Interviewer: What is the target?

Designer: An ABC transporter from Sharpea azabuensis, or possibly just one domain of it. The binder is a nanobody.

Interviewer: Here are the sequences, with residues numbered sequentially along each chain rather than by an antibody scheme.

Target: MARFDGTVLENICLWNSPDQNLIPSVLEDSGLKDINHIFSDGLDTMICEGGKNLSGSQKQRIAIARALYAKKAILVH

Starting nanobody: QVQLQESGGGLVQAGGSLRLSCAVSGITLSRRLMYWYRQAPGKQRELVAIIFSLGDLKYADSAKGRFTISRDNTKNTVYLQMDNLKPEDTAVYYCNAWKGLSEYWGQGTQVTVSS

Folding the sequences together gives this model.
């Protein structure tokens, strides 16, 4: 899935609705447990211009979180 | 402090239209991911429409071509325009928002479509 502009939350969940029970475990497993220290506004941090304002490490952790969330969302539903 | 309040539901004949409103206080809707869901009696709550933070839209297959989600940032309100309504659209409609890990729901508005 290509990255897109929008918040960190929506880039993790994409077409799946957010799930309050899944998101904390996905953040932990992708190295984003301390999200408010990694991103200036945590899950509400805006990604612009295809992620130009993100470090490579931040992009990688979002990609991992996205893959994990997609897998867990299927299993729970 | 965050509150979502749906309105605009009611009774309408098949083929008719309704416009639902979700008035939001306590958070700004500008650049915020917002959802419409619905729940018919005896069924699971289902996603109807998404408006992404920068304006991209997504619809459930049952809503495509008939429903339109939009927002008015000056009124801090999200809308669901529902056209060509069918009895199958009868449900309680909910708006939903997230701030960080906190999830917020409105109380819902009843939409009833008679044949």
């Amino acid at each position: 899935m290509a990255r897109f502009d929008g918040t960190v939350l929506e880039n993790i969940c994409l077409w799946n609705s957010p799930d309050q029970n899944l998101i904390p475990s996905v953040l932990e497993d992708s190295g984003l447990k301390d999200i408010n220290h990694i991103f200036s506004d945590g899950l509400d941090t805006m990604i612009c211009e295809g992620g130009k304002n993100l470090s490579g490490s931040q992009k990688q952790r979002i990609a991992i979180a996205r893959a994990l969330y997609a897998k867990k969302a299927i299993l729970v539903h | 402090q965050v509150q979502l309040q749906e309105s605009g539901g009611g009774l309408v004949q098949a083929g008719g239209s309704l416009r639902l409103s979700c008035a939001v206080s306590g958070i700004t809707l500008s650049r915020r991911l917002m959802y419409w869901y619905r729940q018919a009696p005896g069924k699971q709550r289902e996603l109807v429409a998404i408006i992404f933070s920068l304006g991209d839209l997504k619809y459930a297959d049952s809503a495509k071509g008939r429903f339109t989600i939009s927002r008015d940032n000056t009124k801090n309100t999200v809308y669901l325009q529902m056209d060509n309504l069918k009895p199958e659209d009868t449900a309680v409609y909910y708006c939903n928002a997230w701030k960080g890990l906190s999830e917020y729901w409105g109380q819902g508005t009843q939409v009833t479509v008679s044949s």

Where is the site?

Designer: Mostly on the target's loops, around D5 and G6, from W15 to Q20, and at L43, D44 and M46. Helices contribute residues such as L9, E10 and I23. All structures and outcomes here are model predictions, so experiments might show something different.

Interviewer: Each round mutates the best design so far, the baseline. First comes I50Y in the binder's CDR2, where isoleucine only grazes target W15. Is affinity predicted to rise or fall?

Designer: Neither; computed affinity is conserved, and the baseline stays. Tyrosine forms a hydrogen bond to the W15 backbone, apparently too little to matter.

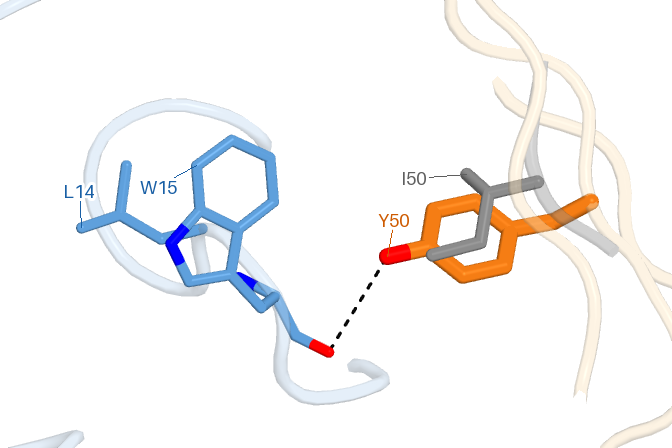
Binder mutation I50Y near target L14 and W15, with the old side chain gray, the new one orange and target residues blue. Throughout, dashed lines are the polar contacts of just the one model drawn; some don't hold up in repeat predictions, and the text doesn't count them.

Interviewer: CDR2's L54 rests against target D5, G6 and M46. How would L54N change modelled engagement?

Designer: It leaves it essentially unchanged, so leucine stays. Asparagine keeps only the D5 contact, which suggests the other contacts contribute little.

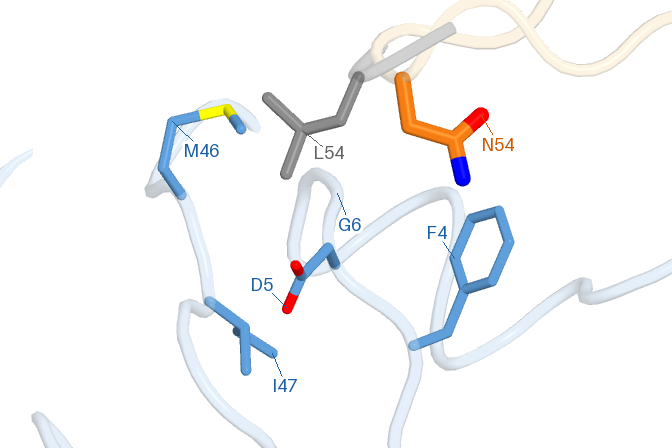
L54N with target F4, D5, G6, M46 and I47.

Interviewer: F52, also in CDR2, lies against target E10 and W15. Does F52H bring stronger predicted binding?

Designer: Yes, stronger binding is predicted, and this becomes the baseline. Histidine keeps those contacts, reaches target F4 and hydrogen-bonds to the L14 backbone. Binder L33 also gains contact with target P18, and binder D56 with W15. A ring that can both pack and donate a hydrogen bond probably suits this exposed backbone.

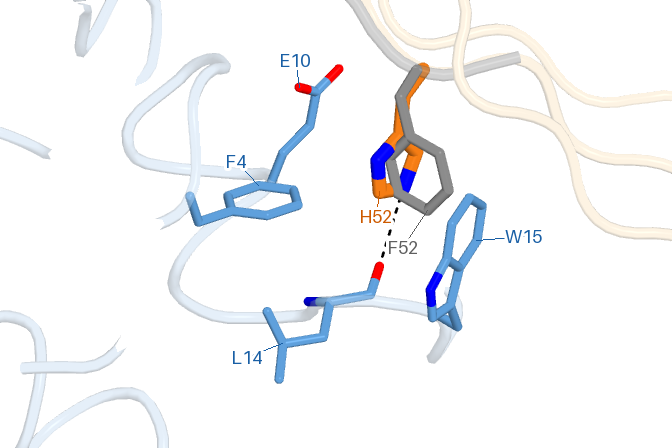
F52H with target F4, E10, L14 and W15.

Interviewer: In CDR3, K99 just brushes target D44. Is computed binding impaired by K99R?

Designer: No, it's preserved in the model, and the baseline stands. Arginine is just as peripheral, so one positive side chain seems as good as the other.

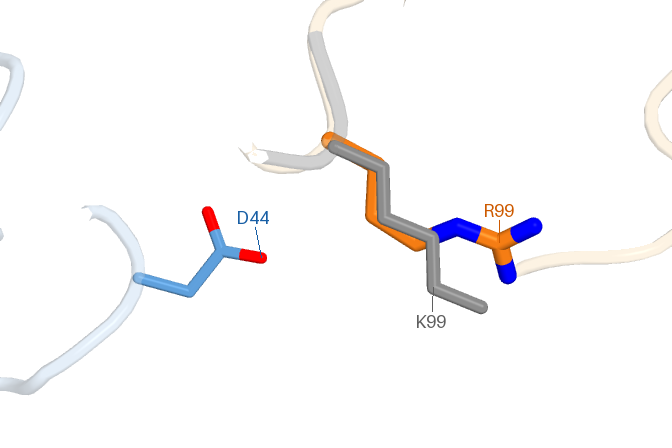
K99R beside target D44.

Interviewer: CDR1's Y35 sits against target S17 and P18. After Y35I, is the binder expected to attach better?

Designer: Yes, it's predicted to attach better, and I35 is carried forward. Isoleucine keeps only P18, but binder R31 gains a salt bridge to target D41, and binder L101 reaches P24. A smaller hydrophobic group may fit the proline while letting neighboring loops settle.

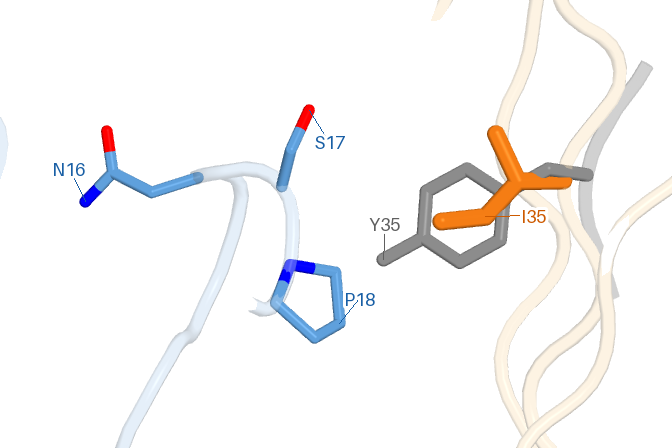
Y35I with target N16, S17 and P18.

Interviewer: Next is I35V/S53A/L101I. Binder I35 touches P18, and CDR2's S53 hydrogen-bonds to E10 through backbone and side chain. CDR3's L101 touches I23, P24 and L43, with a backbone bond to Q20. Does this variant outperform the baseline in predicted binding?

Designer: No, it's predicted to underperform badly and is dropped. Valine has no steady contact, alanine keeps only the backbone bond, and isoleucine retains only L43. Binder H52 also loses its bond to L14. Thinning several contacts at once probably costs too much, though no mutation can be singled out.

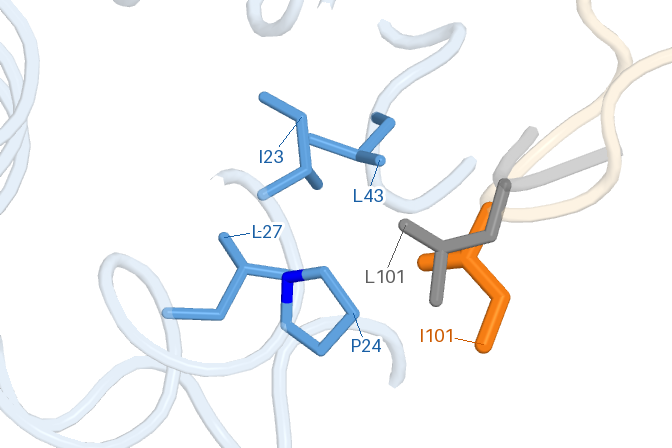
L101I, one of the round's mutations, with target I23, P24, L27 and L43.

Interviewer: Now L33M/K58L/S102G. CDR1's L33 meets target L9, E10 and P18, with a backbone bond to E10. CDR2's K58 lies against W15, and CDR3's S102 skims Q20. Is affinity gained or lost in the model?

Designer: Neither; predicted affinity holds, and the baseline is unchanged. Methionine still covers E10 and P18, leucine still meets W15, and glycine makes no lasting contact. Preserving the main nonpolar packing may be enough.

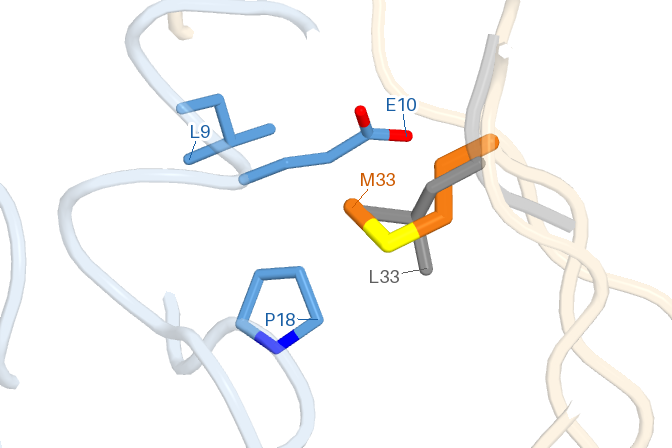
L33M, one of the round's mutations, with target L9, E10 and P18.

Interviewer: In this baseline, binder I50 sits against target W15. What does I50K do to computed engagement?

Designer: It weakens it, so the mutation is set aside. Lysine hydrogen-bonds to the L14 backbone, while binder H52 loses its own bond there and binder D56 leaves W15. In this setting, lysine and histidine may compete for the same partner.

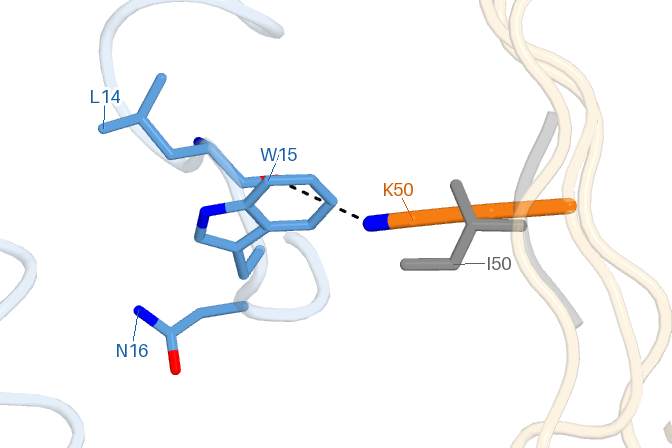
I50K with target L14, W15 and N16.

Interviewer: CDR3's W98 spreads across target L9, P18, D19, Q20 and I23. Does W98K give stronger predicted binding?

Designer: No; modelled binding about matches the baseline, which stays. Lysine still lies along L9, P18 and Q20 and hydrogen-bonds to the P18 backbone, though the salt bridges from binder R31 and R32 to target D41 and D44 disappear. Its long chain and polar tip plausibly substitute for the ring.

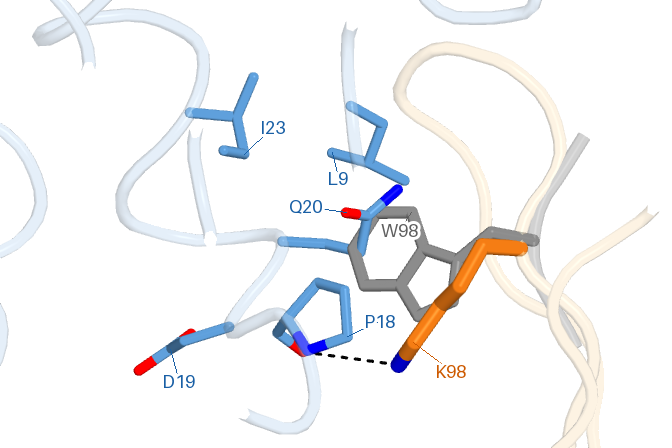
W98K with target L9, P18, D19, Q20 and I23.

Interviewer: CDR3's E103 makes only glancing contact with target Q20. Is E103V expected to impair binding?

Designer: No, predicted binding is preserved, and the baseline stands. Valine hardly meets Q20 either. Some contacts shift elsewhere, but this position seems too marginal for its charge to count.

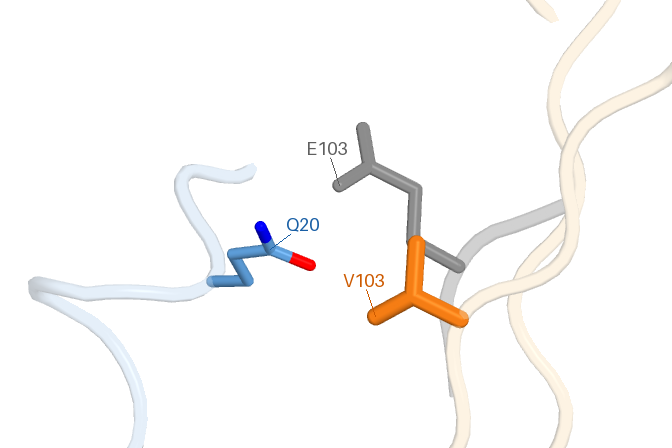
E103V beside target Q20.

Interviewer: Take L33R/I50L/S102T. Binder L33 contacts L9, E10 and P18, I50 contacts W15, and S102 grazes Q20. Does the model have it attaching better?

Designer: No, it's predicted to attach far less well and is discarded. Arginine keeps E10 and bonds to the L14 and N16 backbone but leaves L9 and P18. Leucine and threonine behave like their predecessors. The H52 bond to L14 and the R31 and R32 salt bridges vanish. A charge in a nonpolar spot could be responsible, but arginine isn't tested alone.

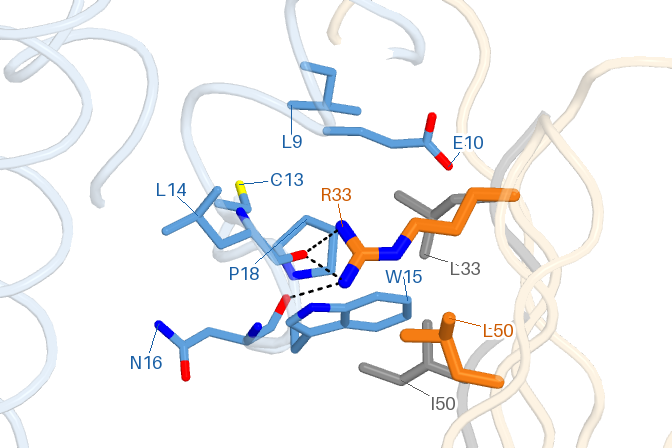
L33R and I50L with target L9, E10, L14, W15, N16 and P18.

Interviewer: Binder L101 touches target I23, P24 and L43, and its backbone bonds to Q20. Does L101N outperform the baseline in computed binding?

Designer: No, they're predicted to perform alike, so leucine remains. Asparagine keeps the backbone bond and I23, and adds a bond to the Q20 backbone. That may offset losing P24 and L43.

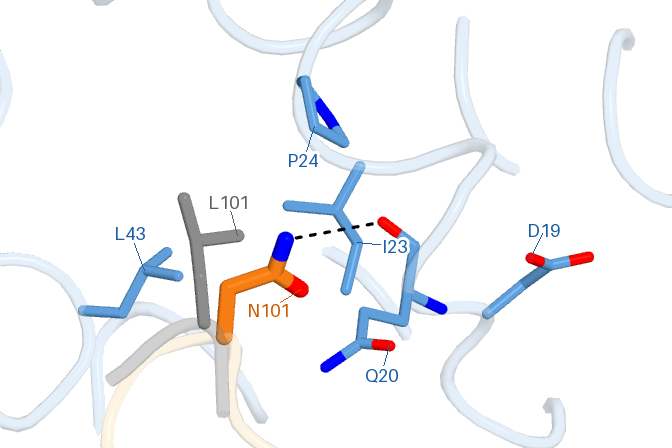
L101N with target D19, Q20, I23, P24 and L43.

Interviewer: Then L54N/K58D/L101F. Binder L54 covers D5, G6 and M46, K58 meets W15, and L101 sits among Q20, I23, P24 and L43. Does predicted affinity go up or down?

Designer: It falls sharply in the prediction, and the baseline stays. The model can't place the binder reliably, so there are no contacts to interpret. L54N was tolerated on an earlier baseline, which casts suspicion on the aspartate, the phenylalanine or the combination.

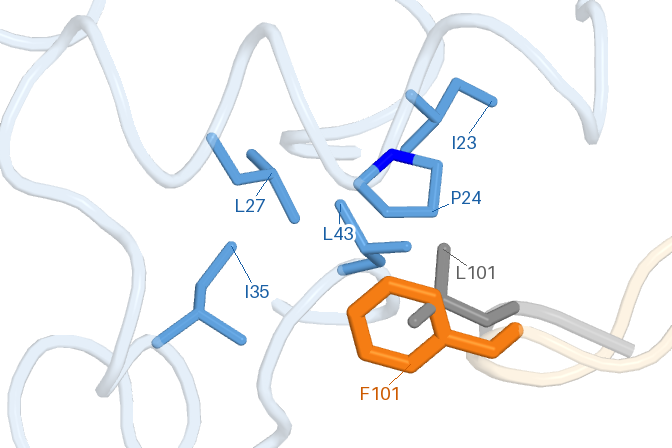
L101F, one of the round's mutations, with target I23, P24, L27, I35 and L43.

Interviewer: How would L54Y alone, replacing that leucine against target D5, G6 and M46, change modelled engagement?

Designer: It weakens it and isn't kept. Tyrosine holds D5 and G6 and trades M46 for R3, while binder Y37 loses its bond to S17 and I50 leaves W15. Asparagine also gave up M46, without penalty, so the likelier problem is a bulky ring shifting the binder.

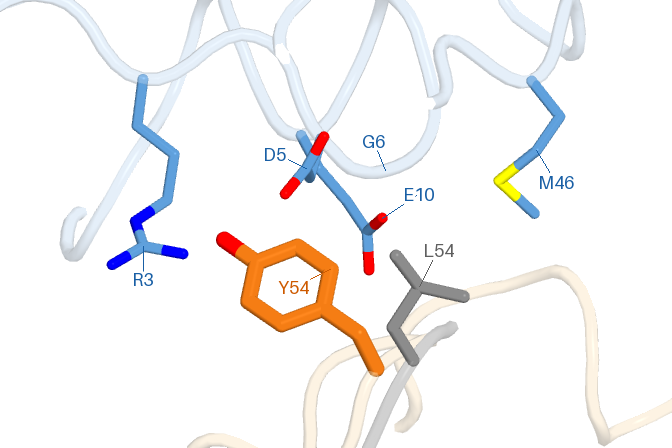
L54Y with target R3, D5, G6, E10 and M46.

Interviewer: Binder S53 holds target E10 through backbone and side chain. Does S53Y lead to stronger predicted binding?

Designer: No, predicted binding weakens greatly, and serine stays. No trustworthy arrangement of the complex emerges. Presumably tyrosine is too large to put its hydroxyl where serine's meets the carboxylate.

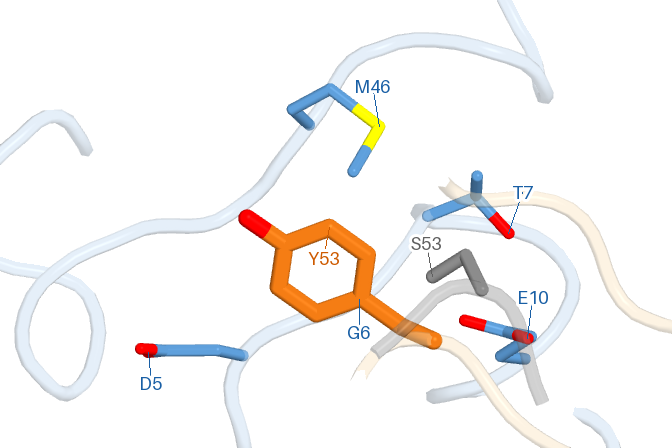
S53Y with target D5, G6, T7, E10 and M46.

Interviewer: Consider I50K/H52Y/E103V. Binder I50 touches W15, H52 touches E10 and W15 and bonds to the L14 backbone, and E103 brushes Q20. Is computed binding impaired?

Designer: Not at all; it's enhanced in the model, making this the baseline. Tyrosine keeps histidine's contacts, lysine bonds to the W15 and N16 backbone, and valine stays peripheral. The R31 and R32 salt bridges and the Y37 bond to S17 are lost. Alone, I50K scored worse and E103V was neutral, while H52Y has no separate test. Perhaps lysine and tyrosine cooperate because each has its own stretch of backbone.

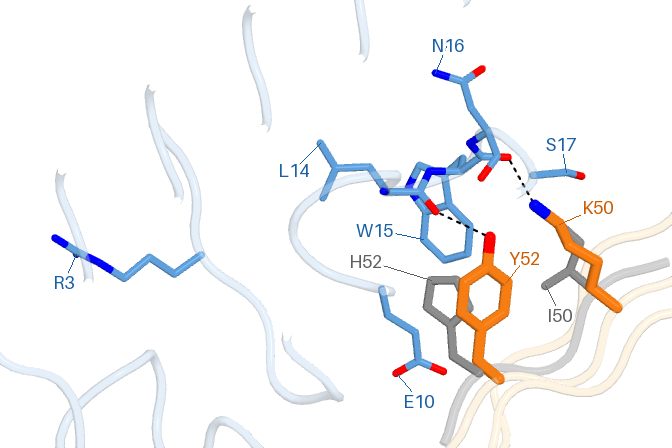
H52Y and I50K with target R3, E10, L14, W15, N16 and S17.

Interviewer: S53 still hydrogen-bonds to target E10. After S53P, is the binder expected to attach better?

Designer: No, it's predicted to attach much less well, and the model finds no dependable placement. Proline has neither a hydroxyl nor a backbone NH, so it probably can't hold E10, and it may distort the loop. Serine is retained.

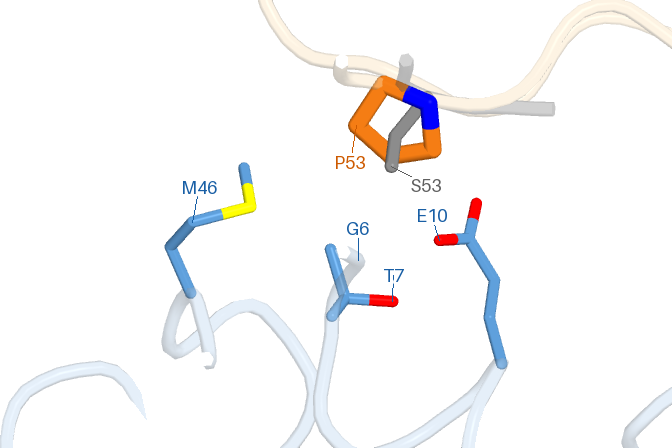
S53P with target G6, T7, E10 and M46.

Interviewer: Binder W98 still spans target L9, P18, D19, Q20 and I23. Does W98I outperform the baseline in modelled binding?

Designer: No, it's predicted to underperform by a wide margin, so tryptophan stays. Isoleucine reaches only L9 and P18. Since lysine was tolerated on an earlier baseline, reach and perhaps a hydrogen-bond donor seem to matter more than hydrophobicity alone.

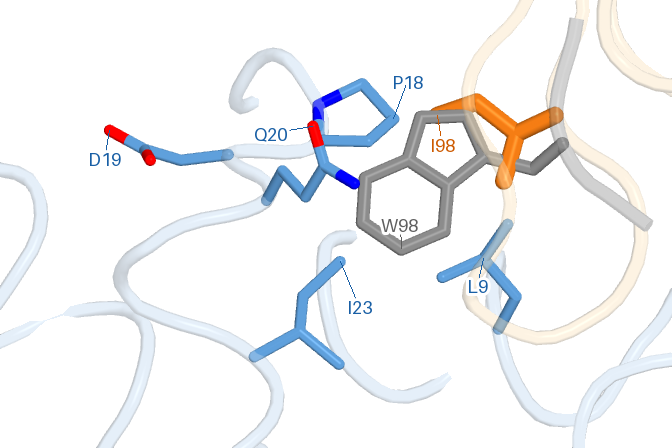
W98I with target L9, P18, D19, Q20 and I23.

Interviewer: Which design comes out best overall?

Designer: The one carrying Y35I/I50K/F52Y/E103V relative to the start. Its predicted binding is far better, and its interface is modelled with confidence.

Final nanobody: QVQLQESGGGLVQAGGSLRLSCAVSGITLSRRLMIWYRQAPGKQRELVAKIYSLGDLKYADSAKGRFTISRDNTKNTVYLQMDNLKPEDTAVYYCNAWKGLSVYWGQGTQVTVSS

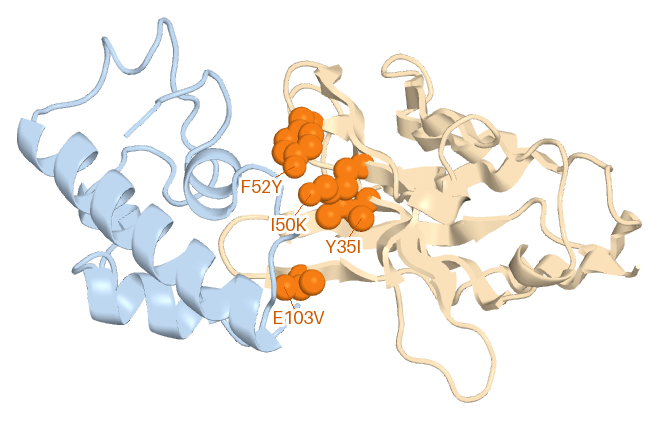
The whole final complex, with the target pale blue, the binder pale orange and side chains that differ from the start as orange spheres.

Interviewer: So what does this target want from a binder?

Designer: The predictions favor hydrogen bonds to target E10 and to the backbone from L14 to N16, surrounded by close packing. Binder 53 should stay serine, small and able to hold E10. Position 52 favors a ring with a donor for L14, either histidine or tyrosine. Lysine at 50 is favored only in the combination that includes Y52.

Around target P18, the model favors isoleucine over tyrosine at binder 35, a nonpolar chain at 33, and a long side chain at 98 that reaches Q20. L54 and K58 cover target M46 and W15, G100's backbone bonds to D44, and L101 ends up against L27 and L43, although asparagine was tolerated at 54 and 101. Positions 99, 102 and 103 look peripheral, and the salt bridges from R31 and R32 appear dispensable.

The predictions argue against tyrosine or proline at 53, tyrosine at 54, isoleucine at 98, and lysine at 50 beside histidine at 52. Arginine at 33, aspartate at 58 and phenylalanine at 101 are only suspects, since each appears solely alongside other mutations.